# A nanobody against a bacterial TIM barrel protein

The nanobody in this study covers a patch of helices and adjoining loops on a bacterial TIM barrel protein. The surface is rich in acidic side chains, with lysines and a small nonpolar stretch among them. All structures here are modelled, and every effect on binding comes from a calculation rather than an experiment.

Target sequence: MKLGIAIAPKEALPSAFVVFRDDIETSMKKAHDMGFDGVELALLDSSQIKVEAVGDLCQKFHLDIPMISSGQVYAQGSLCFSSPDKEVRDEAIACIKTLIDLAERFGSMVNIGRVRGPIEPNEPYEISENRFLDSLDVVAQYAAPKGVVIAVEPVNRYELNFINRVDEAFKVISKLSRPNIKIMPDTFHMNIEESSIEATFLNYKDYIVYIHFADSNRLAPGMGHLNFPNIINVLKTAGYEGYVTAEILPHPTPDEAAMRAAKYLKTLLT

Starting nanobody: QVQLVESGGGLVQAEGSLRLSCLVSGDIFSTAIIGWYRQAPGKQREFVARISSDGSTLYADSVRGRFTISKDNSKKTLYLQMGSLQPEDTAVYYCRLRNKESYWGQGTQVTVSS

The two are predicted to dock like this:
């Protein structure tokens, strides 16, 4: 397993769940110095970075970019895939396509979390779900010839009323014939929604391609009550060799949160 | 009150050009996301282009390379330079400003004749 950390450029929205939001070089240097193997980039669209400069920094600091996260797409006025408004869906799709182009350049995946949107309250469930599926199909089709995987992230019921558990994500994505659509769980959300975090990782091991680590309180692993030693042992048993990425609150400070996560997880990953 | 007034629409031949303008009243222009949307007869409104507060641009695939969005914060005006126009570009073009709320203009008609 490889260790990642979520970062964003200075221009990231205040609501972004990232640890570092310095200039990209400073953030990547910190990640390198703390012993992370890669960084997840939380972007609004591709215009927030200079692709060749970031590629050079990856080589300089020996860092991968395993994931480009799309949470900021939703945060800018509720752009999402399930919207009843075609112009909203079209704009969300356009944003995600720019992230897919970046992902092709870096060898990254792209996540679909809150940008999937809600089930709308004044229509049947399947109507909202079908708009989401149509939008997801478009971006997956765009991503496929580029070798880019789209990872759907279940989020807890307090944040969105659609795809709260891994089994729900599996059921929904199975309605599309797209082999490049996979699942990425988050241990913070799983603590709220799953009856067993460990059983979920075993049962869905063939569909899980990326994992967010956050403790029960969304702080660094080790600062809450989740059993990360047991979770990591289950992931090893499942044969998971991908990234586990800290997507945590930057408390008490960004540097201290990142250092605590790295130190704690490195002892468990070895 | 935030008001958006579009202008610059009209009739143009295929392969022609037009420049649309959207004048915004109110202090939120420079900090908002502002964009163009269009609605052809009998179709849903669709995204065309947007510009963020930092000047970052985003285009729909159907207009990429043909249309250029820009803004002038001092004039509180959003622009759309439309080139290589085709009959399929015929629509009412709407200006939209977003921050906490969404504000729409009344629209300007663009008609591209073959």
């Amino acid at each position: 397993m490889k260790l990642g950390i979520a970062i964003a450029p200075k221009e990231a929205l205040p609501s972004a769940f990232v640890v570092f939001r310095d200039d990209i070089e400073t953030s990547m240097k910190k990640a390198h110095d703390m012993g992370f193997d890669g960084v997840e980039l939380a972007l609004l669209d591709s215009s927030q970075i200079k692709v060749e400069a970031v590629g050079d920094l990856c080589q300089k600091f020996h860092l991968d970019i395993p994931m480009i996260s799309s949470g900021q797409v939703y945060a800018q006025g509720s752009l999402c895939f399930s919207s009843p408004d075609k112009e909203v869906r079209d704009e969300a799709i356009a944003c995600i396509k720019t992230l897919i182009d970046l992902a092709e350049r870096f060898g990254s995946m792209v996540n679909i979390g809150r940008v999937r949107g809600p089930i709308e309250p004044n229509e049947p469930y399947e109507i909202s779900e079908n708009r989401f599926l149509d939008s997801l199909d478009v971006v997956a089709q765009y991503a496929a010839p580029k070798g880019v995987v789209i990872a759907v992230e279940p989020v807890n019921r307090y944040e969105l009323n659609f795809i709260n558990r891994v089994d729900e994500a599996f059921k929904v994505i199975s309605k599309l014939s797209r082999p490049n659509i996979k699942i990425m769980p988050d241990t913070f959300h799983m603590n709220i929604e799953e009856s067993s975090i460990e059983a979920t990782f075993l049962n869905y091991k063939d569909y899980i391609v990326y994992i967010h680590f956050a403790d029960s309180n969304r702080l660094a692993p080790g600062m809450g009550h989740l059993n990360f030693p047991n979770i990591i042992n289950v992931l090893k048993t499942a044969g998971y060799e991908g990234y586990v990425t800290a997507e945590i609150l930057p408390h008490p400070t960004p540097d201290e949160a990142a250092m605590r996560a790295a130190k704690y997880l490195k002892t468990l990953l070895t | 009150q935030v008001q958006l007034v579009e202008s610059g629409g009209g009739l143009v031949q295929a392969e022609g050009s037009l420049r649309l303008s959207c004048l915004v009243s109110g202090d939120i222009f420079s900090t908002a996301i502002i964009g163009w949307y269009r609605q052809a007869p009998g179709k849903q409104r669709e995204f065309v282009a947007r510009i963020s507060s930092d000047g970052s641009t985003l285009y729909a695939d159907s207009v990429r390379g043909r249309f250029t969005i820009s803004k002038d914060n001092s004039k509180k005006t959003l622009y759309l330079q439309m080139g290589s126009l085709q009959p399929e570009d015929t629509a009412v073009y709407y200006c939209r400003l977003r921050n906490k709320e969404s504000y729409w203009g009344q629209g300007t008609q663009v008609t591209v004749s073959s």

Residues are numbered sequentially along each chain, without an antibody numbering scheme.

In the starting model, the binder's framework lies against the target helix that carries Glu87, Asp90, Glu91 and Ala94. Its three variable loops, the CDRs, add further contacts. Binder Ile33 in CDR1 rests on target Gln76, while binder Arg50 in CDR2 and Arg98 in CDR3 both pair with target Glu91. Also in CDR2, Ser56 hydrogen-bonds to target Ser47, and Leu58 covers target Ala94 and Cys95.

All substitutions are in the binder, and each mutant is made from the best design so far.

## 1. Ser56Arg, Tyr59His and Arg98Gly

Against the starting design, Ser56Arg, Tyr59His and Arg98Gly are predicted to make a poorer binder. Glycine cannot keep the salt bridge from Arg98 to target Glu91, and a long arginine replaces the serine that bonds to target Ser47. Binder Tyr59 only grazes target Ala94. The mutant cannot be placed reliably on the target, so its new contacts are unknown.

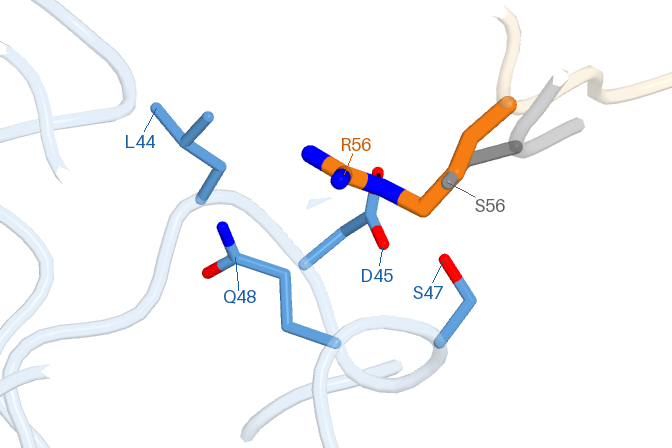
Ser56Arg is shown with the old side chain in gray, the new one in orange, and target Leu44, Asp45, Ser47 and Gln48 in blue. Throughout, dashed lines are the polar contacts of just the one model drawn; a bond that most other predictions lack is treated as absent in the text.

## 2. Ile33Leu, Arg50Phe and Arg96Ile

For Ile33Leu, Arg50Phe and Arg96Ile, the predicted outcome is a loss of affinity. Binder Arg50 bridges target Asp45 and Glu91 and donates a hydrogen bond to target Gln76, none of which a phenyl ring can do. This is the likeliest cause, although leucine also reshapes the side chain resting on Gln76. Binder Arg96 has no lasting target contact to lose. No dependable model of the complex emerges.

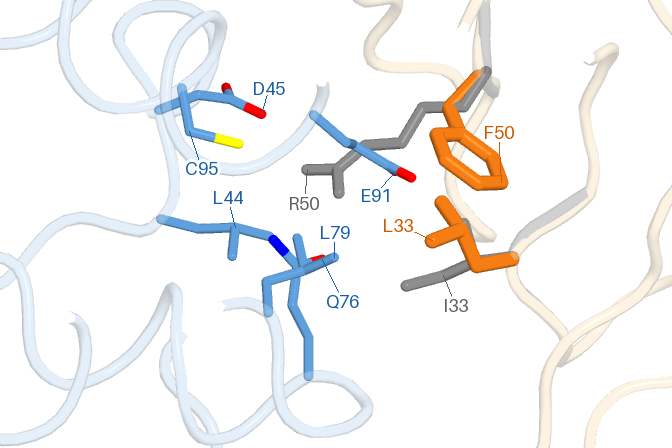
Arg50Phe and Ile33Leu are overlaid on the earlier pose, near target Asp45, Gln76 and Glu91.

## 3. Arg50Asn, Leu58Thr and Tyr59Arg

Arg50Asn, Leu58Thr and Tyr59Arg are expected to render the nanobody less potent at binding than the starting design. Asparagine is polar, but it is neutral and probably too short to span target Asp45 and Glu91. Threonine brings a hydroxyl to the position facing nonpolar target Ala94 and Cys95. Either could hurt, but the mutant's position on the target is uncertain.

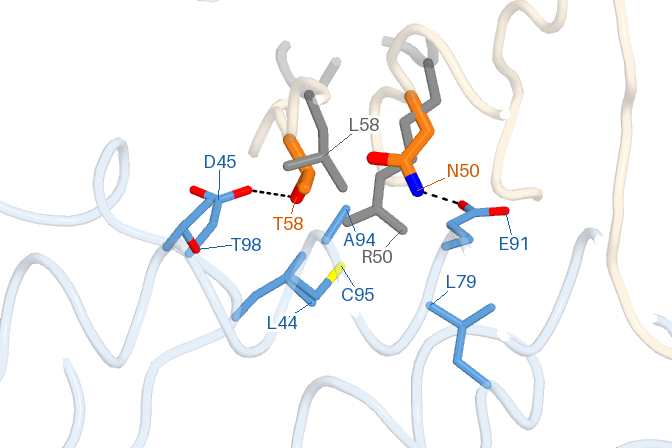
Arg50Asn and Leu58Thr appear with target Asp45, Glu91, Ala94 and Cys95.

## 4. Leu58Val, Tyr59Phe and Arg98Ala

Leu58Val, Tyr59Phe and Arg98Ala are computed to give a weaker binder than the starting design. The two CDR2 substitutions, near target Ala94, are conservative, whereas alanine removes a positive partner of target Glu91. The missing salt bridge is the natural suspect, though there is no reliable structure to confirm it.

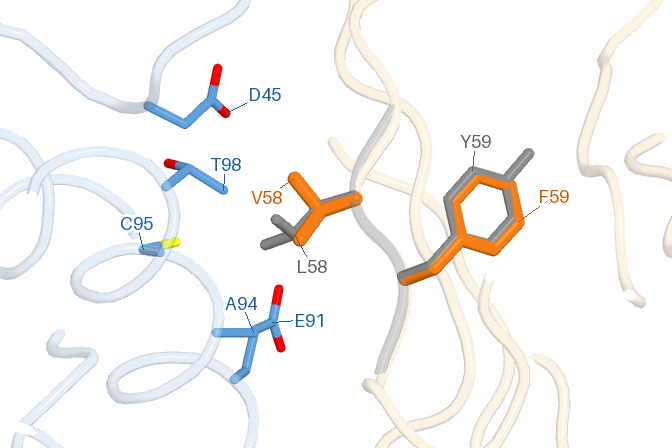
Leu58Val and Tyr59Phe are superimposed on the earlier pose, beside target Ala94, Cys95 and Thr98.

## 5. Ile33Met, Tyr59Leu and Arg98Leu

With Ile33Met, Tyr59Leu and Arg98Leu, predicted affinity falls, and the starting design remains the best so far. Leucine retains more of the bulk of Arg98 than glycine or alanine does, but it still offers target Glu91 no charge. Flexible methionine might also fit target Gln76 less snugly than isoleucine. Both explanations are inferences, since the binding mode is unresolved.

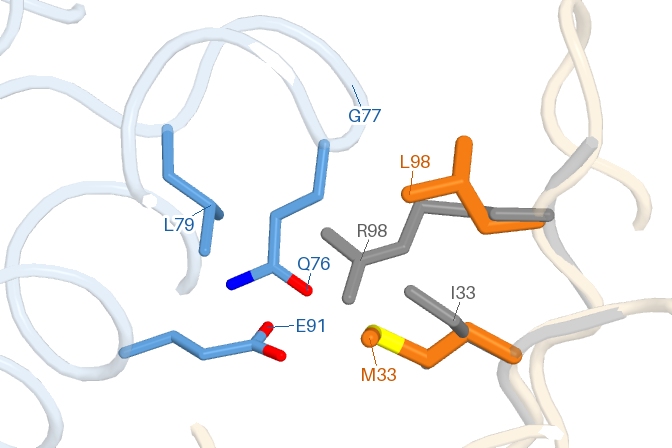
Arg98Leu and Ile33Met are overlaid on the earlier pose, with target Gln76, Gly77, Leu79 and Glu91.

## 6. Ala32Gly, Ile33Thr and Ser52Thr

Ala32Gly, Ile33Thr and Ser52Thr are predicted to make the nanobody bind more tightly than the starting design. Binder position 32 has no steady target contact before or after. Thr33 gives up the packing against target Gln76, while Thr52, one methyl group larger than serine, begins to brush target Leu44 and Gln76. These small shifts do not explain the gain. All three substitutions are carried forward.

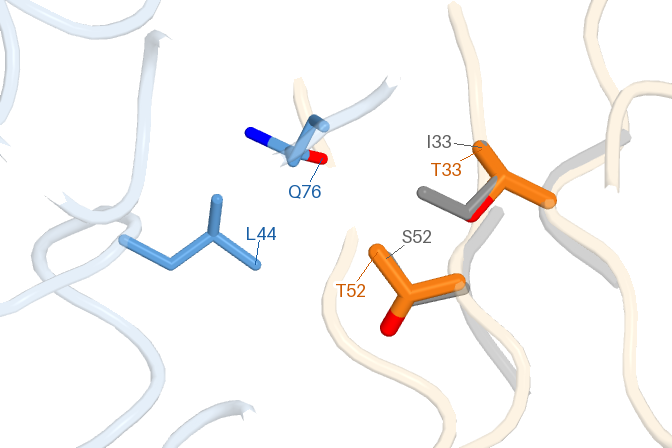
Ser52Thr and Ile33Thr appear with target Leu44 and Gln76.

## 7. Asp54His, Ser56Arg and Leu58Pro

Against the best design so far, now mutant 6, Asp54His, Ser56Arg and Leu58Pro are predicted to leave a far poorer binder. Binder Asp54 only skims target Glu11 and Gln48, but the other substitutions remove the hydroxyl that bonds to target Ser47 and the leucine covering target Ala94 and Cys95. Proline also lacks a backbone NH and may distort CDR2. No trustworthy complex results, even with binder Arg50 and Arg98 intact.

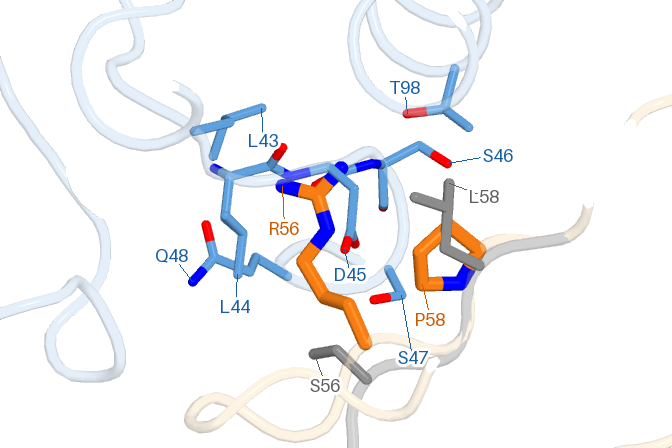
Ser56Arg and Leu58Pro are set onto the earlier pose, near target Asp45, Ser47, Gln48 and Thr98.

## 8. Thr57Arg, Leu58Gly and Arg98Tyr

For Thr57Arg, Leu58Gly and Arg98Tyr, the predicted outcome is a large loss of affinity. In mutant 6, Arg98 both pairs with target Glu91 and hydrogen-bonds to the backbone of target Gln76. Tyrosine cannot supply that charge, and glycine leaves no side chain to cover target Ala94 and Cys95. An arginine at the binder's peripheral position 57 evidently does not compensate, and the mutant has no well-defined placement.

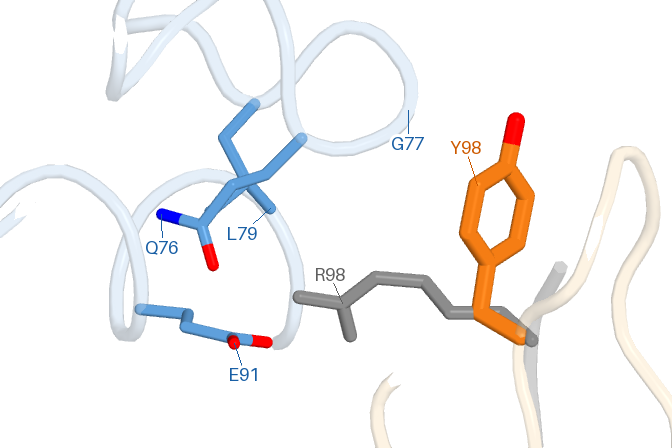
Arg98Tyr is overlaid on the earlier pose, among target Gln76, Gly77, Leu79 and Glu91.

## 9. Arg50Thr, Ser56Val and Thr57Tyr

Arg50Thr, Ser56Val and Thr57Tyr are expected to render the nanobody much less potent at binding than mutant 6. Threonine cannot form the salt bridges to target Asp45 and Glu91, and valine has no hydroxyl for target Ser47. These losses plausibly matter more than the faint contacts of binder Thr57, although the new arrangement is too uncertain to interpret.

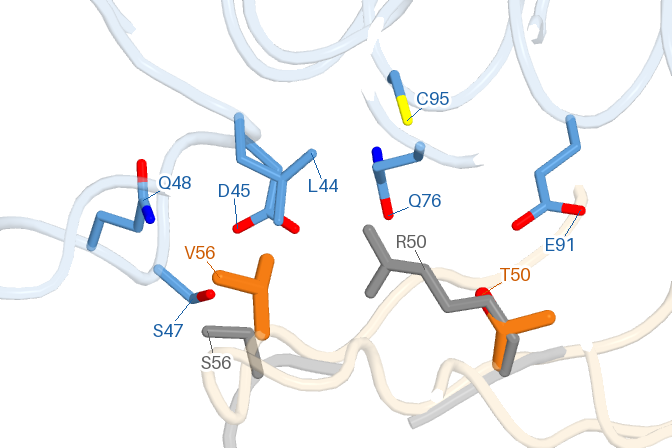
Ser56Val and Arg50Thr are superimposed on the earlier pose, with target Asp45, Ser47, Gln76 and Glu91.

## 10. Ser56Lys, Leu58Trp and Arg98His

Ser56Lys, Leu58Trp and Arg98His are computed to give a much weaker binder than mutant 6. Histidine is shorter than arginine and mostly uncharged at neutral pH, making it a poor partner for target Glu91. Lysine and tryptophan may also crowd CDR2 where it meets target Ser47, Ala94 and Cys95. The modelling yields no credible fit in which to check this.

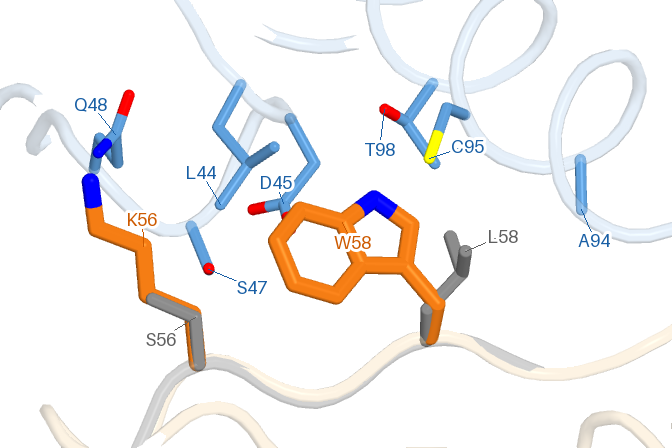
Leu58Trp and Ser56Lys are set onto the earlier pose, beside target Asp45, Ser47, Ala94 and Cys95.

## 11. Arg50Leu, Leu58Phe and Arg98Ala

With Arg50Leu, Leu58Phe and Arg98Ala, predicted affinity drops far below that of mutant 6. Both arginines that pair with target Glu91 are gone, along with their hydrogen bonds to target Gln76, and binder position 58 grows bulkier. Binding in the old orientation would probably bury carboxylates without countercharges, and no convincing orientation is found.

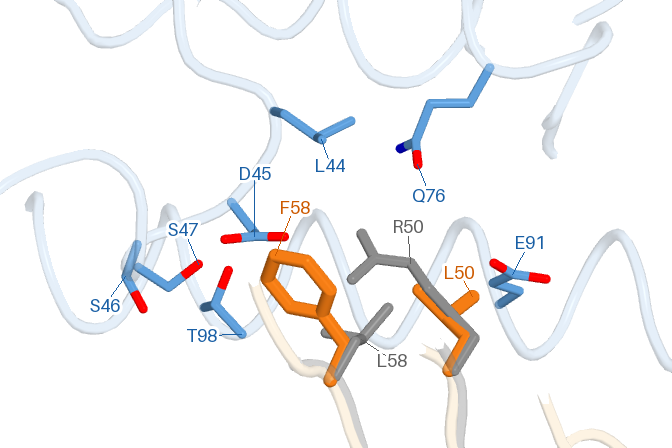
Leu58Phe and Arg50Leu are overlaid on the earlier pose, near target Asp45, Gln76, Glu91 and Thr98.

## 12. Ser53Gly, Ser56Gly and Leu58Val

Ser53Gly, Ser56Gly and Leu58Val are predicted to make the nanobody bind far more tightly than mutant 6. Although smaller than leucine, Val58 keeps the contacts with target Ala94 and Cys95 and adds target Asp45 and Thr98. Gly56 loses the hydrogen bond to target Ser47 and merely grazes it, while binder position 53 still makes no steady contact. Elsewhere, binder Arg64 gains a salt bridge to target Asp101 and a hydrogen bond to target Tyr142.

Smaller side chains may let CDR2 settle more closely on the surface, though no single substitution can take the credit. Leu58Val also occurs in mutant 4, where the loss of Arg98 could have masked a benefit. All three substitutions are kept.

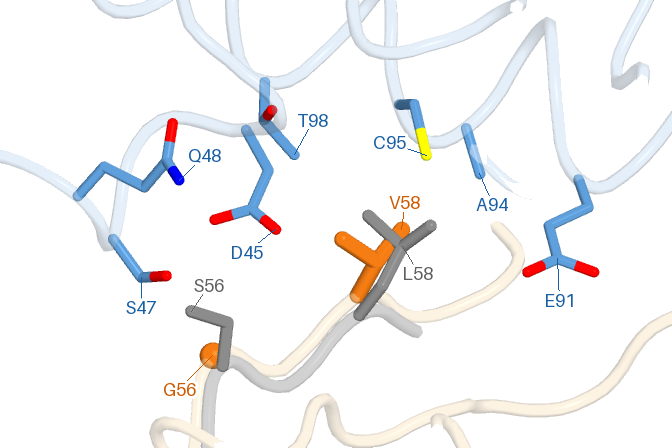
Leu58Val and Ser56Gly appear with target Asp45, Ser47, Ala94, Cys95 and Thr98.

## 13. Thr52Glu, Tyr59Trp and Arg98Ile

Against mutant 12, Thr52Glu, Tyr59Trp and Arg98Ile are predicted to leave a far poorer binder. Isoleucine forfeits the polar bonds to target Glu91 and Gln76. Binder Thr52 lies at the edge of target Asp45, so a glutamate there may be repelled, while tryptophan adds bulk near target Ala94. The mutant's own contacts cannot be assigned with confidence.

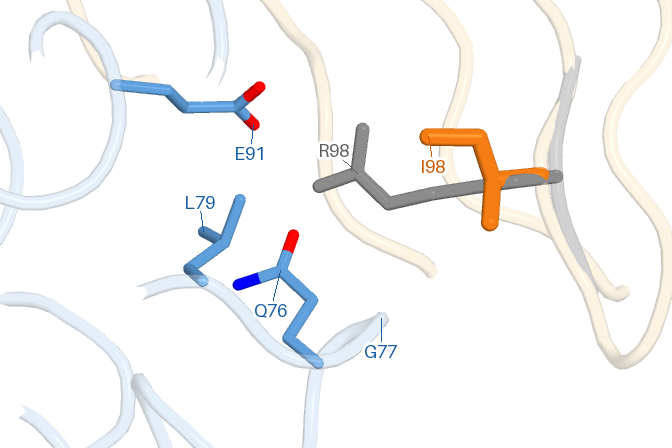
Arg98Ile is superimposed on the earlier pose, with target Gln76, Gly77, Leu79 and Glu91.

## 14. Arg50Lys, Asp54Asn and Thr57Glu

For Arg50Lys, Asp54Asn and Thr57Glu, the predicted outcome is a large loss of affinity relative to mutant 12. Lys50 lies against target Glu91 and keeps that salt bridge, but the one to target Asp45 disappears. Asn54 lightly touches target Glu11 and Gln48, Glu57 loses a marginal contact with target Ser47, and binder Thr52 now rests on target Leu44.

Charge alone thus seems insufficient at position 50: arginine's broad guanidinium group engages two carboxylates here, whereas lysine's amino group engages one. The glutamate introduced near an acidic surface may share the blame.

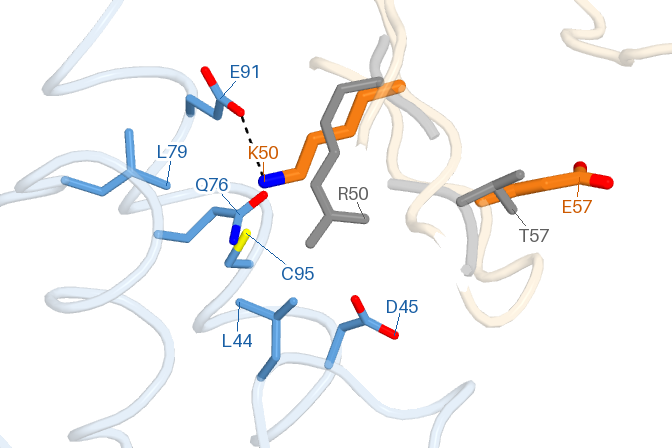
Arg50Lys and Thr57Glu appear with target Leu44, Asp45, Gln76 and Glu91.

## 15. Thr33Ile, Asn99Lys and Glu101Asp

Thr33Ile, Asn99Lys and Glu101Asp are expected to render the nanobody much more potent at binding than mutant 12. The return to isoleucine restores packing against target Gln76, which threonine only skims. Binder Lys99 and Asp101, like their predecessors, make no steady target contact, but they may alter the shape of CDR3, and the added positive charge may suit the acidic patch.

Elsewhere in the binder, Arg50 gains packing against target Glu91, Asp54 settles against target Glu11, and Arg98 bonds to the backbone of target Gln76. Binder Arg64 loses its bonds to target Asp101 and Tyr142, suggesting that they are dispensable, and binder Asp61 loses its packing against target Lys97. The three substitutions are carried forward, with their individual contributions unknown.

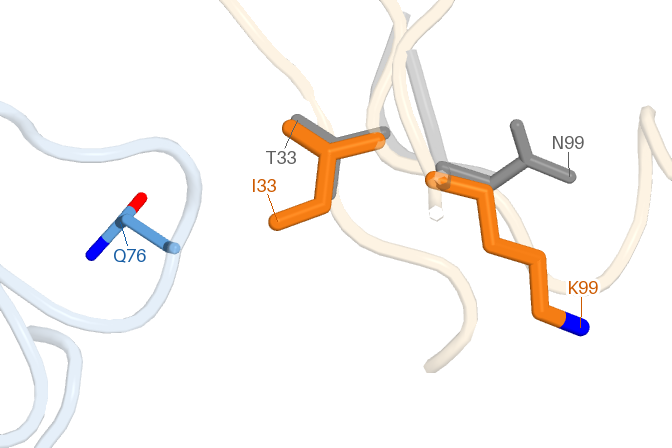
Thr33Ile and Asn99Lys are shown with target Gln76.

## 16. Gly56Gln, Val58Arg and Arg98Leu

Against mutant 15, Gly56Gln, Val58Arg and Arg98Leu are computed to give a far poorer binder. Leucine can bond to neither target Glu91 nor the backbone of target Gln76. Glutamine and arginine add bulk to CDR2, the latter where compact valine fits among target Asp45, Ala94, Cys95 and Thr98. With no reliable placement for the mutant, lost bonds and crowding both remain plausible causes.

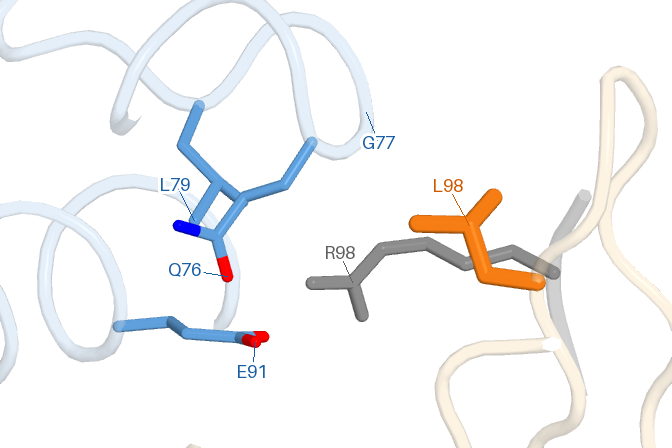
Arg98Leu is overlaid on the earlier pose, near target Gln76, Gly77, Leu79 and Glu91.

## The final design

Mutant 15 is the best overall, with a confidently modelled interface and far stronger predicted binding than the starting design. It carries Ala32Gly, Ser52Thr, Ser53Gly, Ser56Gly, Leu58Val, Asn99Lys and Glu101Asp, with position 33 back to isoleucine.

Final sequence: QVQLVESGGGLVQAEGSLRLSCLVSGDIFSTGIIGWYRQAPGKQREFVARITGDGGTVYADSVRGRFTISKDNSKKTLYLQMGSLQPEDTAVYYCRLRKKDSYWGQGTQVTVSS

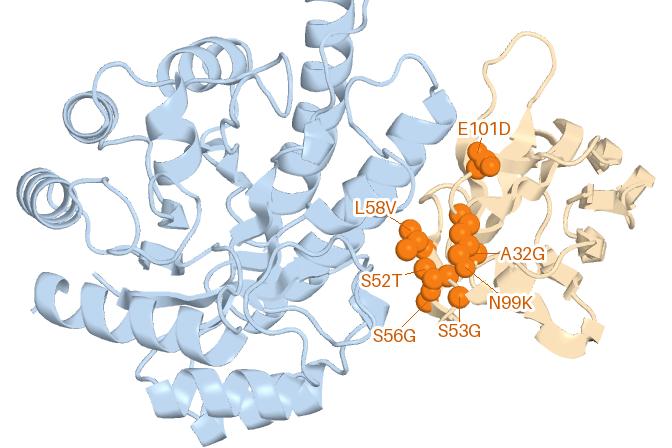
The whole final complex shows the target in pale blue, the binder in pale orange, and the side chains that differ from the start as orange spheres.

## What the target asks of a binder

The predictions favor two arginines converging on target Glu91: binder Arg50, which also reaches target Asp45 and Gln76, and binder Arg98, which also bonds to the Gln76 backbone. Every mutant replacing either fares worse, even with lysine at position 50, although other substitutions always come along.

Around them, the favored binder has isoleucine at 33 against target Gln76, a compact nonpolar valine at 58, and glycines at 53 and 56. The framework contacts, whose residues are never varied, complete the modelled interface. Binder Tyr37 and Phe47 lay aromatic rings on the target helix, while binder Arg45, Glu46 and Asp61 pair with target Glu87, Lys86 and Lys97, respectively.

The predictions argue against losing either arginine, enlarging position 56, or putting proline, glycine, or a polar or bulky residue at 58. More tentatively, they disfavor new acidic side chains at binder positions 52 and 57, close to the target's own carboxylates.